The target is a KTSC domain-containing protein from Polyangium.

Target sequence: MQNRRSSIGDQGLPTDWVRPCETEAAEDFPPRVSVTSTSLRSVGYNPEAHELDLEFKDGRLYRYSGVPPEVHDELLHAPSLGRYFLANVRGQYPCERLC

Starting nanobody, numbered sequentially along the chain: QVQLQESGGGLVQAGGSLRLSCAASGYSISELNNGWYRQAPGKEREFVAAIDIPGFIDYADSVKGRFTISRDNAKNTVYLQMNSLKPEDTAVYYCAARPVDEGGDLYWGQGTQVTVSS

A model of the two together, with the target as the first chain:
């Protein structure tokens, strides 16, 4: 199945960083909500597992573990979700890349 | 705005090694998704390797096991160590970056020529 992701850019230049993520992978994701952001596409949170799932516009999807619900709420209401991520999430919680 | 300067290209015999460097300015590389692309004459620019902000690494299948991407935050520089070079690795190699807080296009360096003679 071909499911290409790409950003808008100059003609002839690649704008996606990695191969498209296969959305049909055998992973059960909590629902993600689309967000208005220059960097993030969607955000999901599993309050029982304290897992924050971040999908970036370049197609990367990360799961951060041990994230308190307060951090999820603050992220969603931040003036810049990307800057909040850099300051308060990156490097603060264990991370795996899901695709 | 990100500015990228590649170096380390050159002429090398098949089986040899080169290390490319990409010095970044305008951003800390710890806040960038970084990668290397290459373009051979008459072909489209193709992905080679990437290292993302958390540090996860991807390689094109054609270079896996031979090339290694790394970064040095203190020097604000991304590297591509190229071993076991083949004539088909001949191309202009481009450093690319995208800050996490900016959507849209990649920032590109000017490129560095790598020529592998057989």
């Amino acid at each position: 199945m071909q499911n290409r992701r790409s950003s808008i850019g100059d003609q002839g230049l690649p704008t996606d960083w990695v191969r498209p993520c296969e959305t049909e992978a055998a992973e059960d994701f909590p629902p993600r909500v689309s967000v208005t952001s220059t960097s993030l596409r969607s955000v999901g949170y599993n309050p029982e597992a304290h897992e924050l799932d971040l999908e970036f516009k370049d197609g990367r999807l990360y799961r951060y573990s041990g994230v308190p619900p307060e951090v999820h709420d603050e992220l969603l209401h931040a003036p810049s979700l990307g800057r909040y991520f850099l300051a308060n999430v990156r490097g603060q919680y264990p991370c795996e890349r899901l695709c | 705005q990100v500015q990228l300067q590649e170096s380390g290209g050159g002429l090398v015999q098949a089986g040899g090694s080169l290390r490319l460097s990409c010095a970044a300015s305008g951003y800390s590389i710890s806040e960038l998704n970084n990668g290397w692309y290459r373009q051979a004459p008459g072909k489209e620019r193709e992905f080679v390797a990437a290292i993302d902000i958390p540090g996860f690494i991807d390689y094109a299948d054609s270079v896996k096991g031979r090339f290694t991407i790394s970064r040095d935050n203190a020097k604000n520089t991304v590297y591509l160590q190229m071993n076991s070079l083949k004539p088909e690795d001949t191309a202009v190699y481009y450093c690319a970056a995208r800050p996490v807080d900016e959507g849209g296009d990649l920032y590109w360096g000017q490129g560095t020529q790598v020529t592998v003679s057989s």

All structures and binding outcomes described here were predicted computationally rather than measured.

## Trial 1: S30D

The first change, S30D, replaced a CDR1 serine whose backbone hydrogen-bonded to target R90. The variant came out ahead in the prediction and became the parent, the design on which further changes were made. In a shifted pose, D30 kept the backbone bond and added a salt bridge to R90. Pairing opposite charges probably helped in this setting.

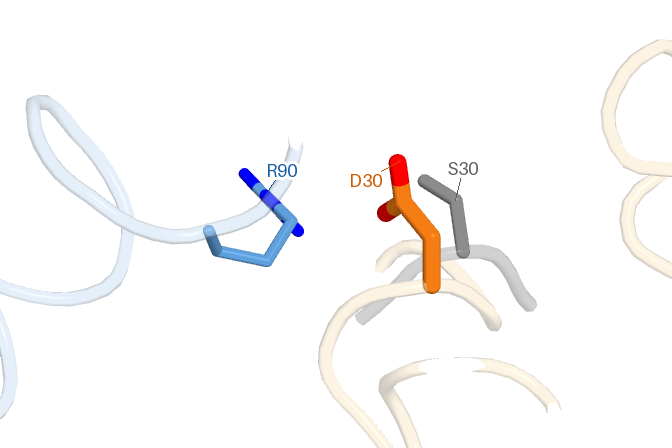
S30D beside target R90, with the old side chain gray, the new one orange and target residues blue, as in all close-ups. In every panel, a dashed line is a polar contact in that particular model; a bond that most other predictions lack is treated as absent in the text.

## Trial 2: D101N

In CDR3, D101 formed a salt bridge with target R83 and a backbone hydrogen bond with target T38. With D101N, predicted binding was weaker, and the parent was retained. The uncharged asparagine only grazed target T38, S39, G82 and R83. The pose also moved, separating binder D30 from target R90, so the cost may have extended beyond the local charge pair.

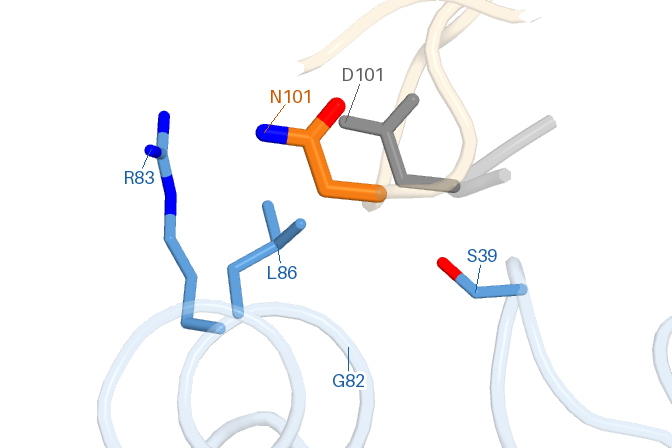
D101N with target S39, G82, R83 and L86.

## Trial 3: D58S and A96L

D58S removed a CDR2 carboxylate paired with target R97, while A96L enlarged a CDR3 residue that lightly touched target W17. The variant scored far below the parent and was discarded. No reliable pose emerged. A lost salt bridge or crowding by leucine could have been responsible, but the two were not tested separately.

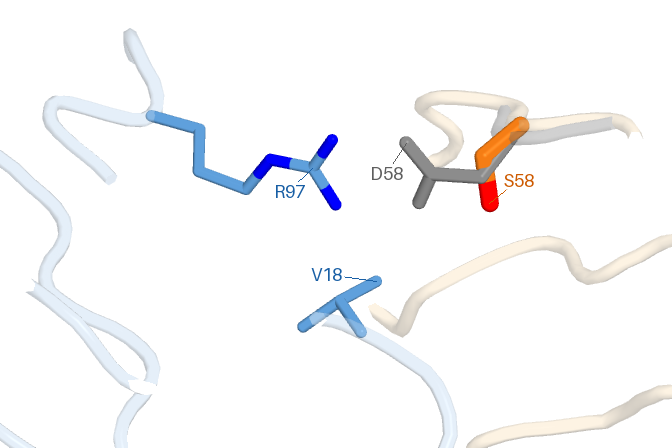
D58S laid onto the parent's pose, with target V18 and R97.

## Trial 4: F56Y and L106F

Binder F56, in CDR2, lay against target Y62, C95, E96 and R97, and binder L106, in CDR3, against target T15 and W17. Together, F56Y and L106F were predicted to be strongly deleterious, and neither was kept. The binder could not be placed with confidence. Both changes added bulk at existing contacts, and either might have spoiled the fit.

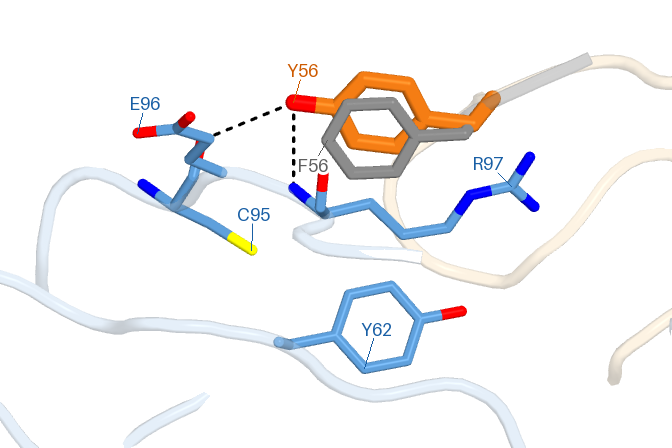
F56Y with target Y62, C95, E96 and R97.

## Trial 5: P54R

P54R replaced a CDR2 proline resting on target Y62 and C95. It came out far behind in the prediction and was dropped. Without a dependable pose, the cause remained uncertain, but a long, positive side chain may have been unwelcome on a surface flanked by target R60, R90 and R97.

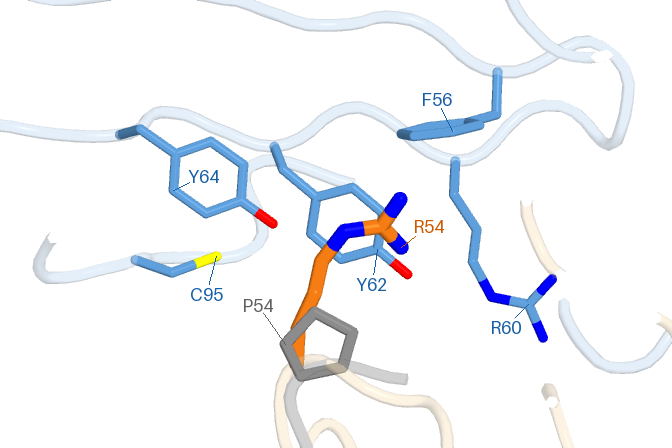
P54R laid onto the parent's pose, with target F56, R60, Y62, Y64 and C95.

## Trial 6: D52L

D52 in CDR2 packed against target R60 and Y62, formed salt bridges with R60 and R97, and hydrogen-bonded to Y62. Predicted binding was much weaker with D52L, so the aspartate stayed. The variant had no well-defined pose. Leucine branches like aspartate but offers neither charge nor side-chain hydrogen bonds, which this polar site probably required.

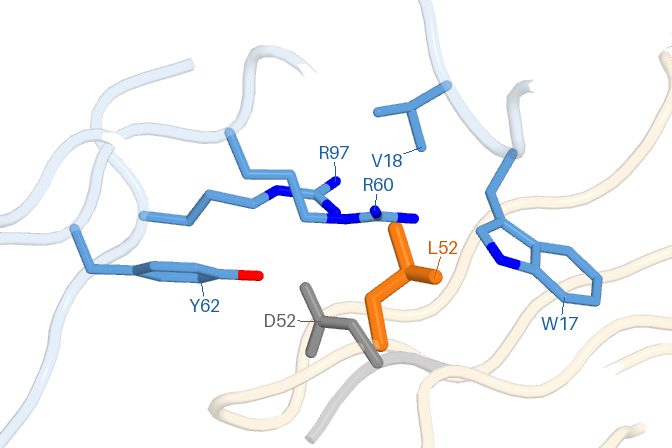
D52L laid onto the parent's pose, with target W17, V18, R60, Y62 and R97.

## Trial 7: P54E

P54E placed glutamate where the binder's proline touched target Y62 and C95. This variant scored above the parent and replaced it. E54 preserved those contacts and reached target Y64, packing against it and forming a hydrogen bond. Elsewhere, the backbone of binder I53 bonded to target R90 and binder D101 met target L86, although binder R71 came close to the like-charged R90.

The contrast with arginine suggested that position 54 suited a hydrogen-bond acceptor whose charge complemented the positive surroundings.

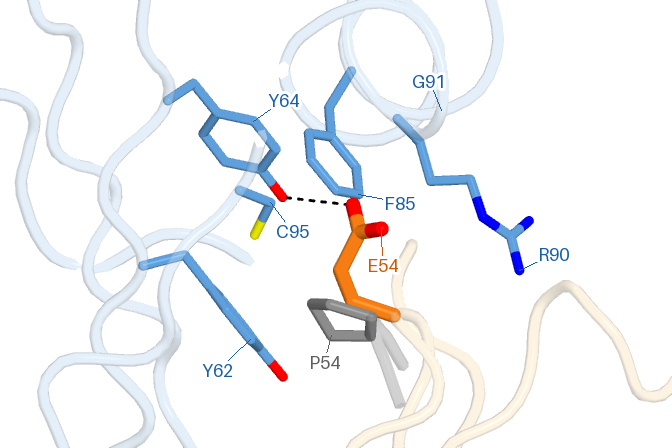
P54E with target Y62, Y64, F85, R90, G91 and C95.

## Trial 8: D52Q

D52Q substituted a longer, neutral amide for the binder aspartate that engaged target R60, Y62 and R97. The change was predicted to be highly deleterious and was rejected. No trustworthy pose was found. Since glutamine can hydrogen-bond yet fared badly, as leucine had, the site probably needed negative charge, aspartate's short reach, or both.

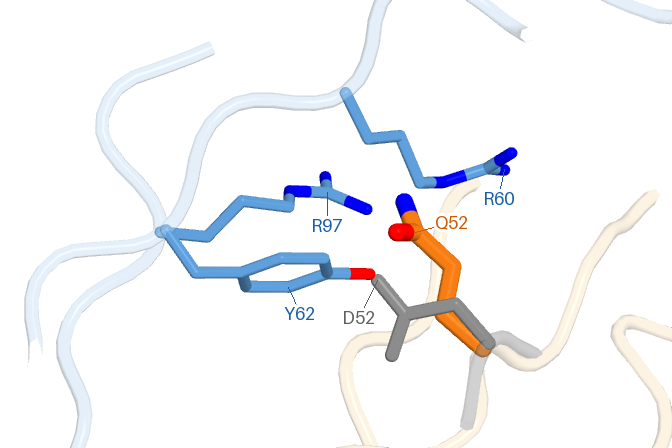
D52Q laid onto the parent's pose, with target R60, Y62 and R97.

## Trial 9: D105N

D105N neutralized a CDR3 residue that formed a salt bridge with R5, near the target's N-terminus. The variant scored about level with the parent and was not adopted. N105 had no persistent contact with the target, so the bridge had apparently contributed little. Charge pairs at the edge of an interface often do, because water competes for both partners.

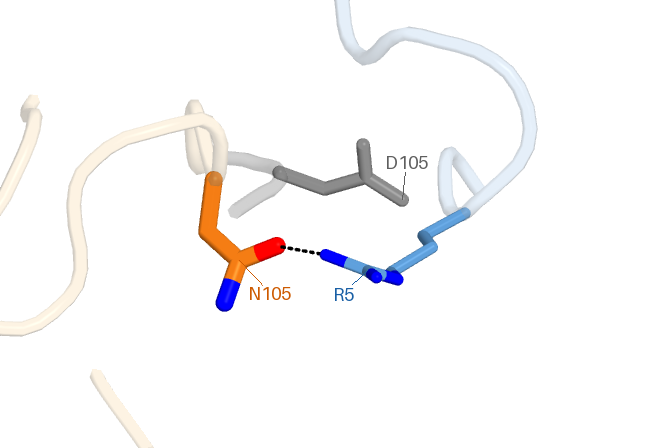
D105N with target R5.

## Trial 10: E54R and V100T

E54R reversed the charge of the binder residue that touched target Y62, Y64 and C95 and hydrogen-bonded to Y64. V100T introduced a hydroxyl into a CDR3 side chain lying against target F56, F85 and L86. The pair fell far behind in the prediction and was set aside, with no convincing pose. Arginine at 54 had already been damaging alone and could explain the result, leaving the effect of threonine unknown.

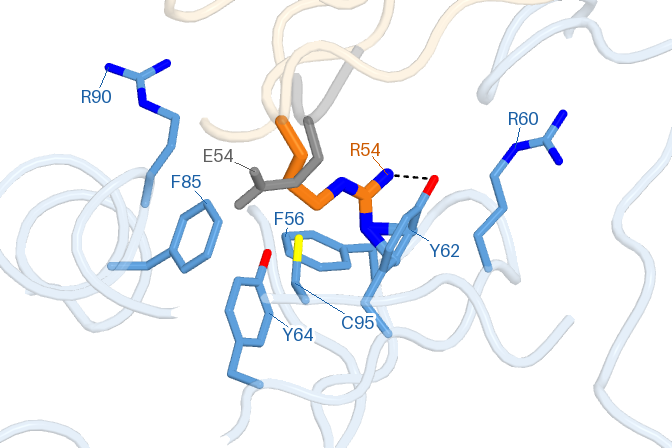
E54R with target F56, R60, Y62, Y64, F85, R90 and C95.

## Trial 11: V100W

V100W greatly enlarged the binder side chain facing the hydrophobic patch of target F56, F85 and L86. The change was predicted to be neutral, and the parent stood. Tryptophan covered the same patch and extended to target S39 and G82. As the pose adjusted, binder Y37 bonded to the backbone of target T15 and binder D101 traded target L86 for S39, while binder I53 lost its packing against target R90. Gains and losses may have cancelled.

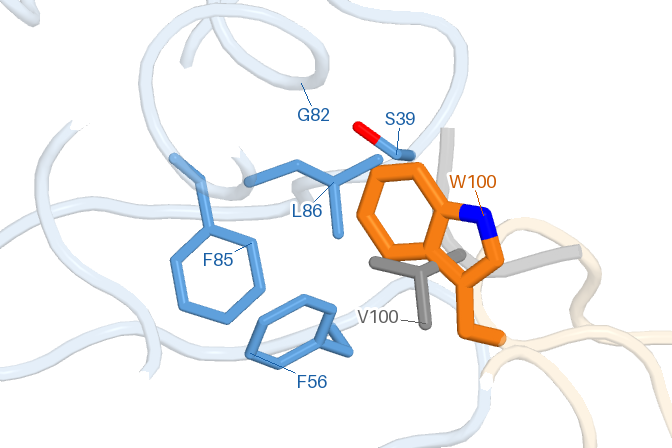
V100W with target S39, F56, G82, F85 and L86.

## Trial 12: N33Y and F56I

N33Y enlarged a CDR1 residue that only brushed target D58 and R60. F56I removed the binder ring lying across target Y62, C95, E96 and R97. Predicted binding was far weaker, and both changes were abandoned. In an altered pose, Y33 packed against target W17 and D58, while I56 retained only R97. Losing the ring's broad contact was a plausible cause, though the tyrosine might also have displaced the binder.

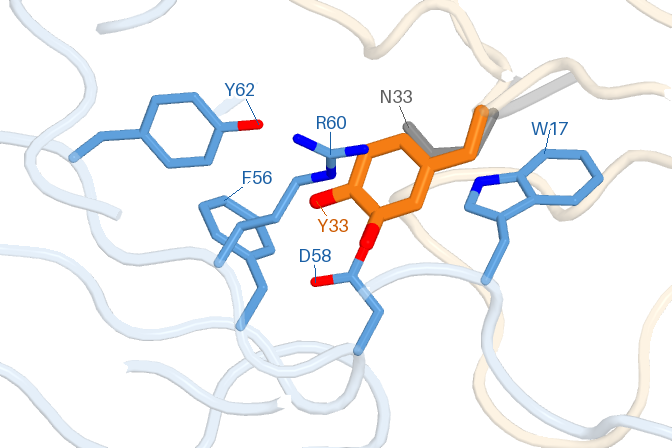
N33Y with target W17, F56, D58, R60 and Y62.

## Trial 13: D30S and G103S

D30S restored the original serine at a binder position that, in this parent, held target R90 only through its backbone. G103S added a side chain where CDR3 skimmed target T38 and S39. The prediction hardly changed, and the parent was kept. S30 maintained the backbone bond and S103 hydrogen-bonded to the backbone of target T38, but binder I53 no longer packed against R90. With its salt bridge already absent, D30 may have mattered less than before, although opposing effects of the two changes could not be excluded.

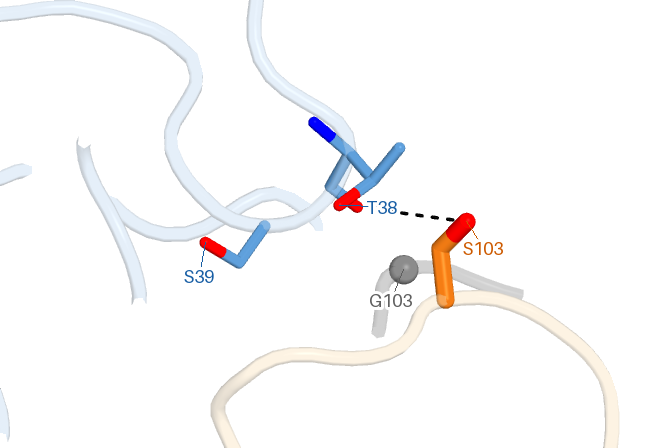
G103S with target T38 and S39.

## Trial 14: I53F and V100W

Binder I53, in CDR2, touched target L86 and R90 and hydrogen-bonded to R90 through its backbone, while binder V100 rested on target F56, F85 and L86. Combining I53F with V100W produced a variant that came out ahead in the prediction and became the parent.

F53 kept its hold on R90 and joined the target's aromatic F56, Y62 and F85, while W100 again spanned the hydrophobic patch, S39 and G82. The pose shifted, bringing salt bridges from binder E54 to target R90 and from binder R98 to target D16. Binder D101 moved from target L86 to S39. Because V100W alone had been neutral, the gain probably came from the ring at 53, either by itself or in cooperation with tryptophan.

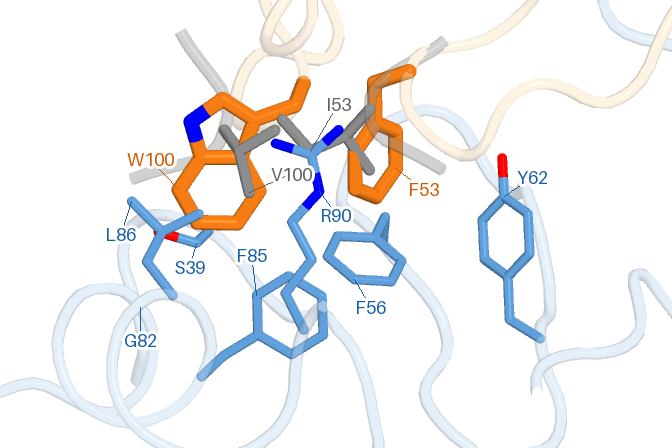
I53F and V100W with target S39, F56, Y62, G82, F85, L86 and R90.

## Trial 15: L106T

L106T put a smaller, more polar residue in place of the binder leucine lying against target T15 and W17. It scored below the parent and was not carried forward. T106 lost both contacts and merely grazed target N3, and in the changed pose binder R98 stopped packing against target D58. Threonine was probably too short and polar to cover the tryptophan ring as leucine had.

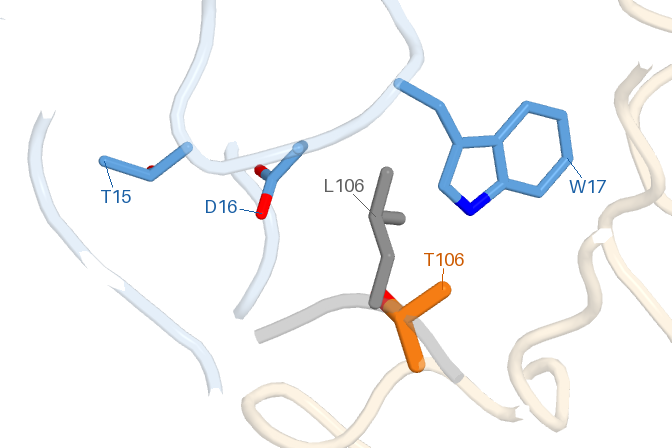
L106T with target T15, D16 and W17.

## Trial 16: N34T and D101N

N34T altered a CDR1 residue in slight contact with target W17, and D101N neutralized the binder aspartate now resting on target S39. Predicted binding was essentially unchanged, so the parent remained. Both new residues made the same contacts as their predecessors. Unlike in trial 2, D101 had no salt bridge with target R83 to lose, which may explain why asparagine was now tolerated.

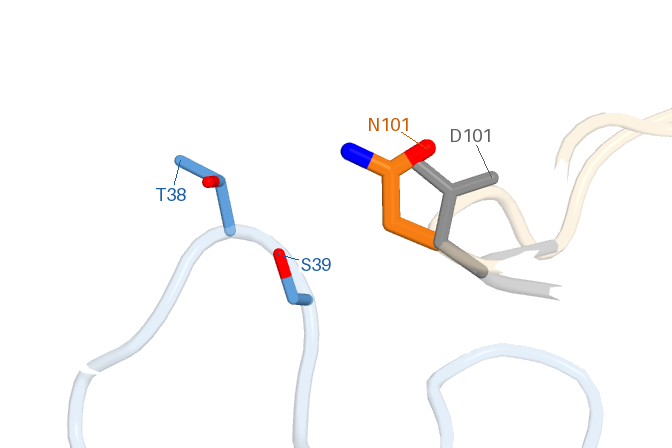
D101N with target T38 and S39.

## Trial 17: G104D

G104D added a carboxylate at a CDR3 position with no lasting target contact. The variant came out even with the parent in the prediction and was not retained. D104 also found no stable partner, so its charge presumably faced solvent.

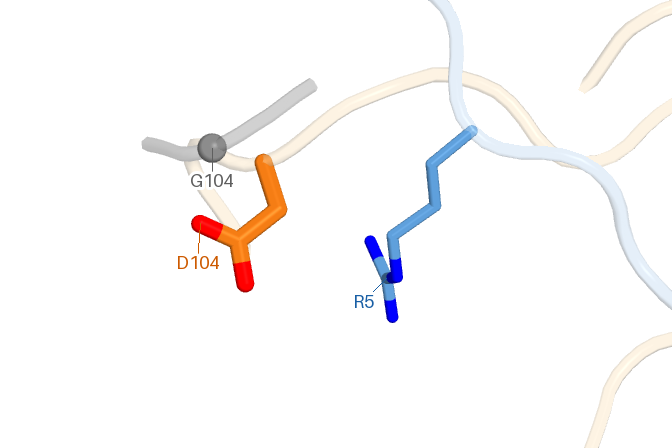
G104D with target R5.

## The resulting design

The best design overall came from trial 14 and carried S30D, I53F, P54E and V100W. Its predicted binding was much stronger than that of the starting nanobody, and its interface was modelled with confidence.

Final sequence: QVQLQESGGGLVQAGGSLRLSCAASGYSIDELNNGWYRQAPGKEREFVAAIDFEGFIDYADSVKGRFTISRDNAKNTVYLQMNSLKPEDTAVYYCAARPWDEGGDLYWGQGTQVTVSS

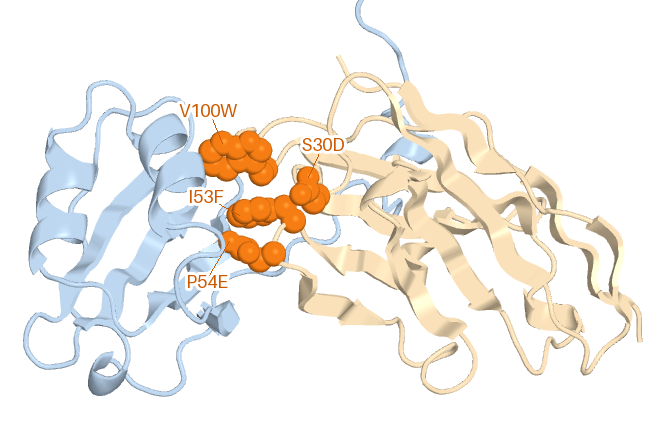
The whole final complex, with the target pale blue, the binder pale orange and side chains that differ from the start as orange spheres.

## What this target wants from a binder

The predictions favored a CDR2 that combined acidic and aromatic side chains. Binder D52 suited target R60, Y62 and R97, while E54 reached Y64 and R90. Phenylalanine at 53 fitted among target F56, Y62 and F85 when accompanied by W100. Binder F56 and D58, both contacting target R97, also appeared worth preserving, although each was changed only alongside another residue.

In CDR3, the predictions supported a hydrophobic residue at 100, valine or tryptophan, over target F56, F85 and L86, and leucine at 106 against target W17. That tryptophan also contacted binder N33, Y37, F47 and A50. The value of negative charge at binder positions 30 and 101 seemed to depend on the pose, and positions 104 and 105 were tolerant of the changes tried.

The clearest things to avoid, according to the predictions, were replacing the carboxylate at 52 with a neutral side chain, placing arginine at 54, and shrinking 106 to a polar residue.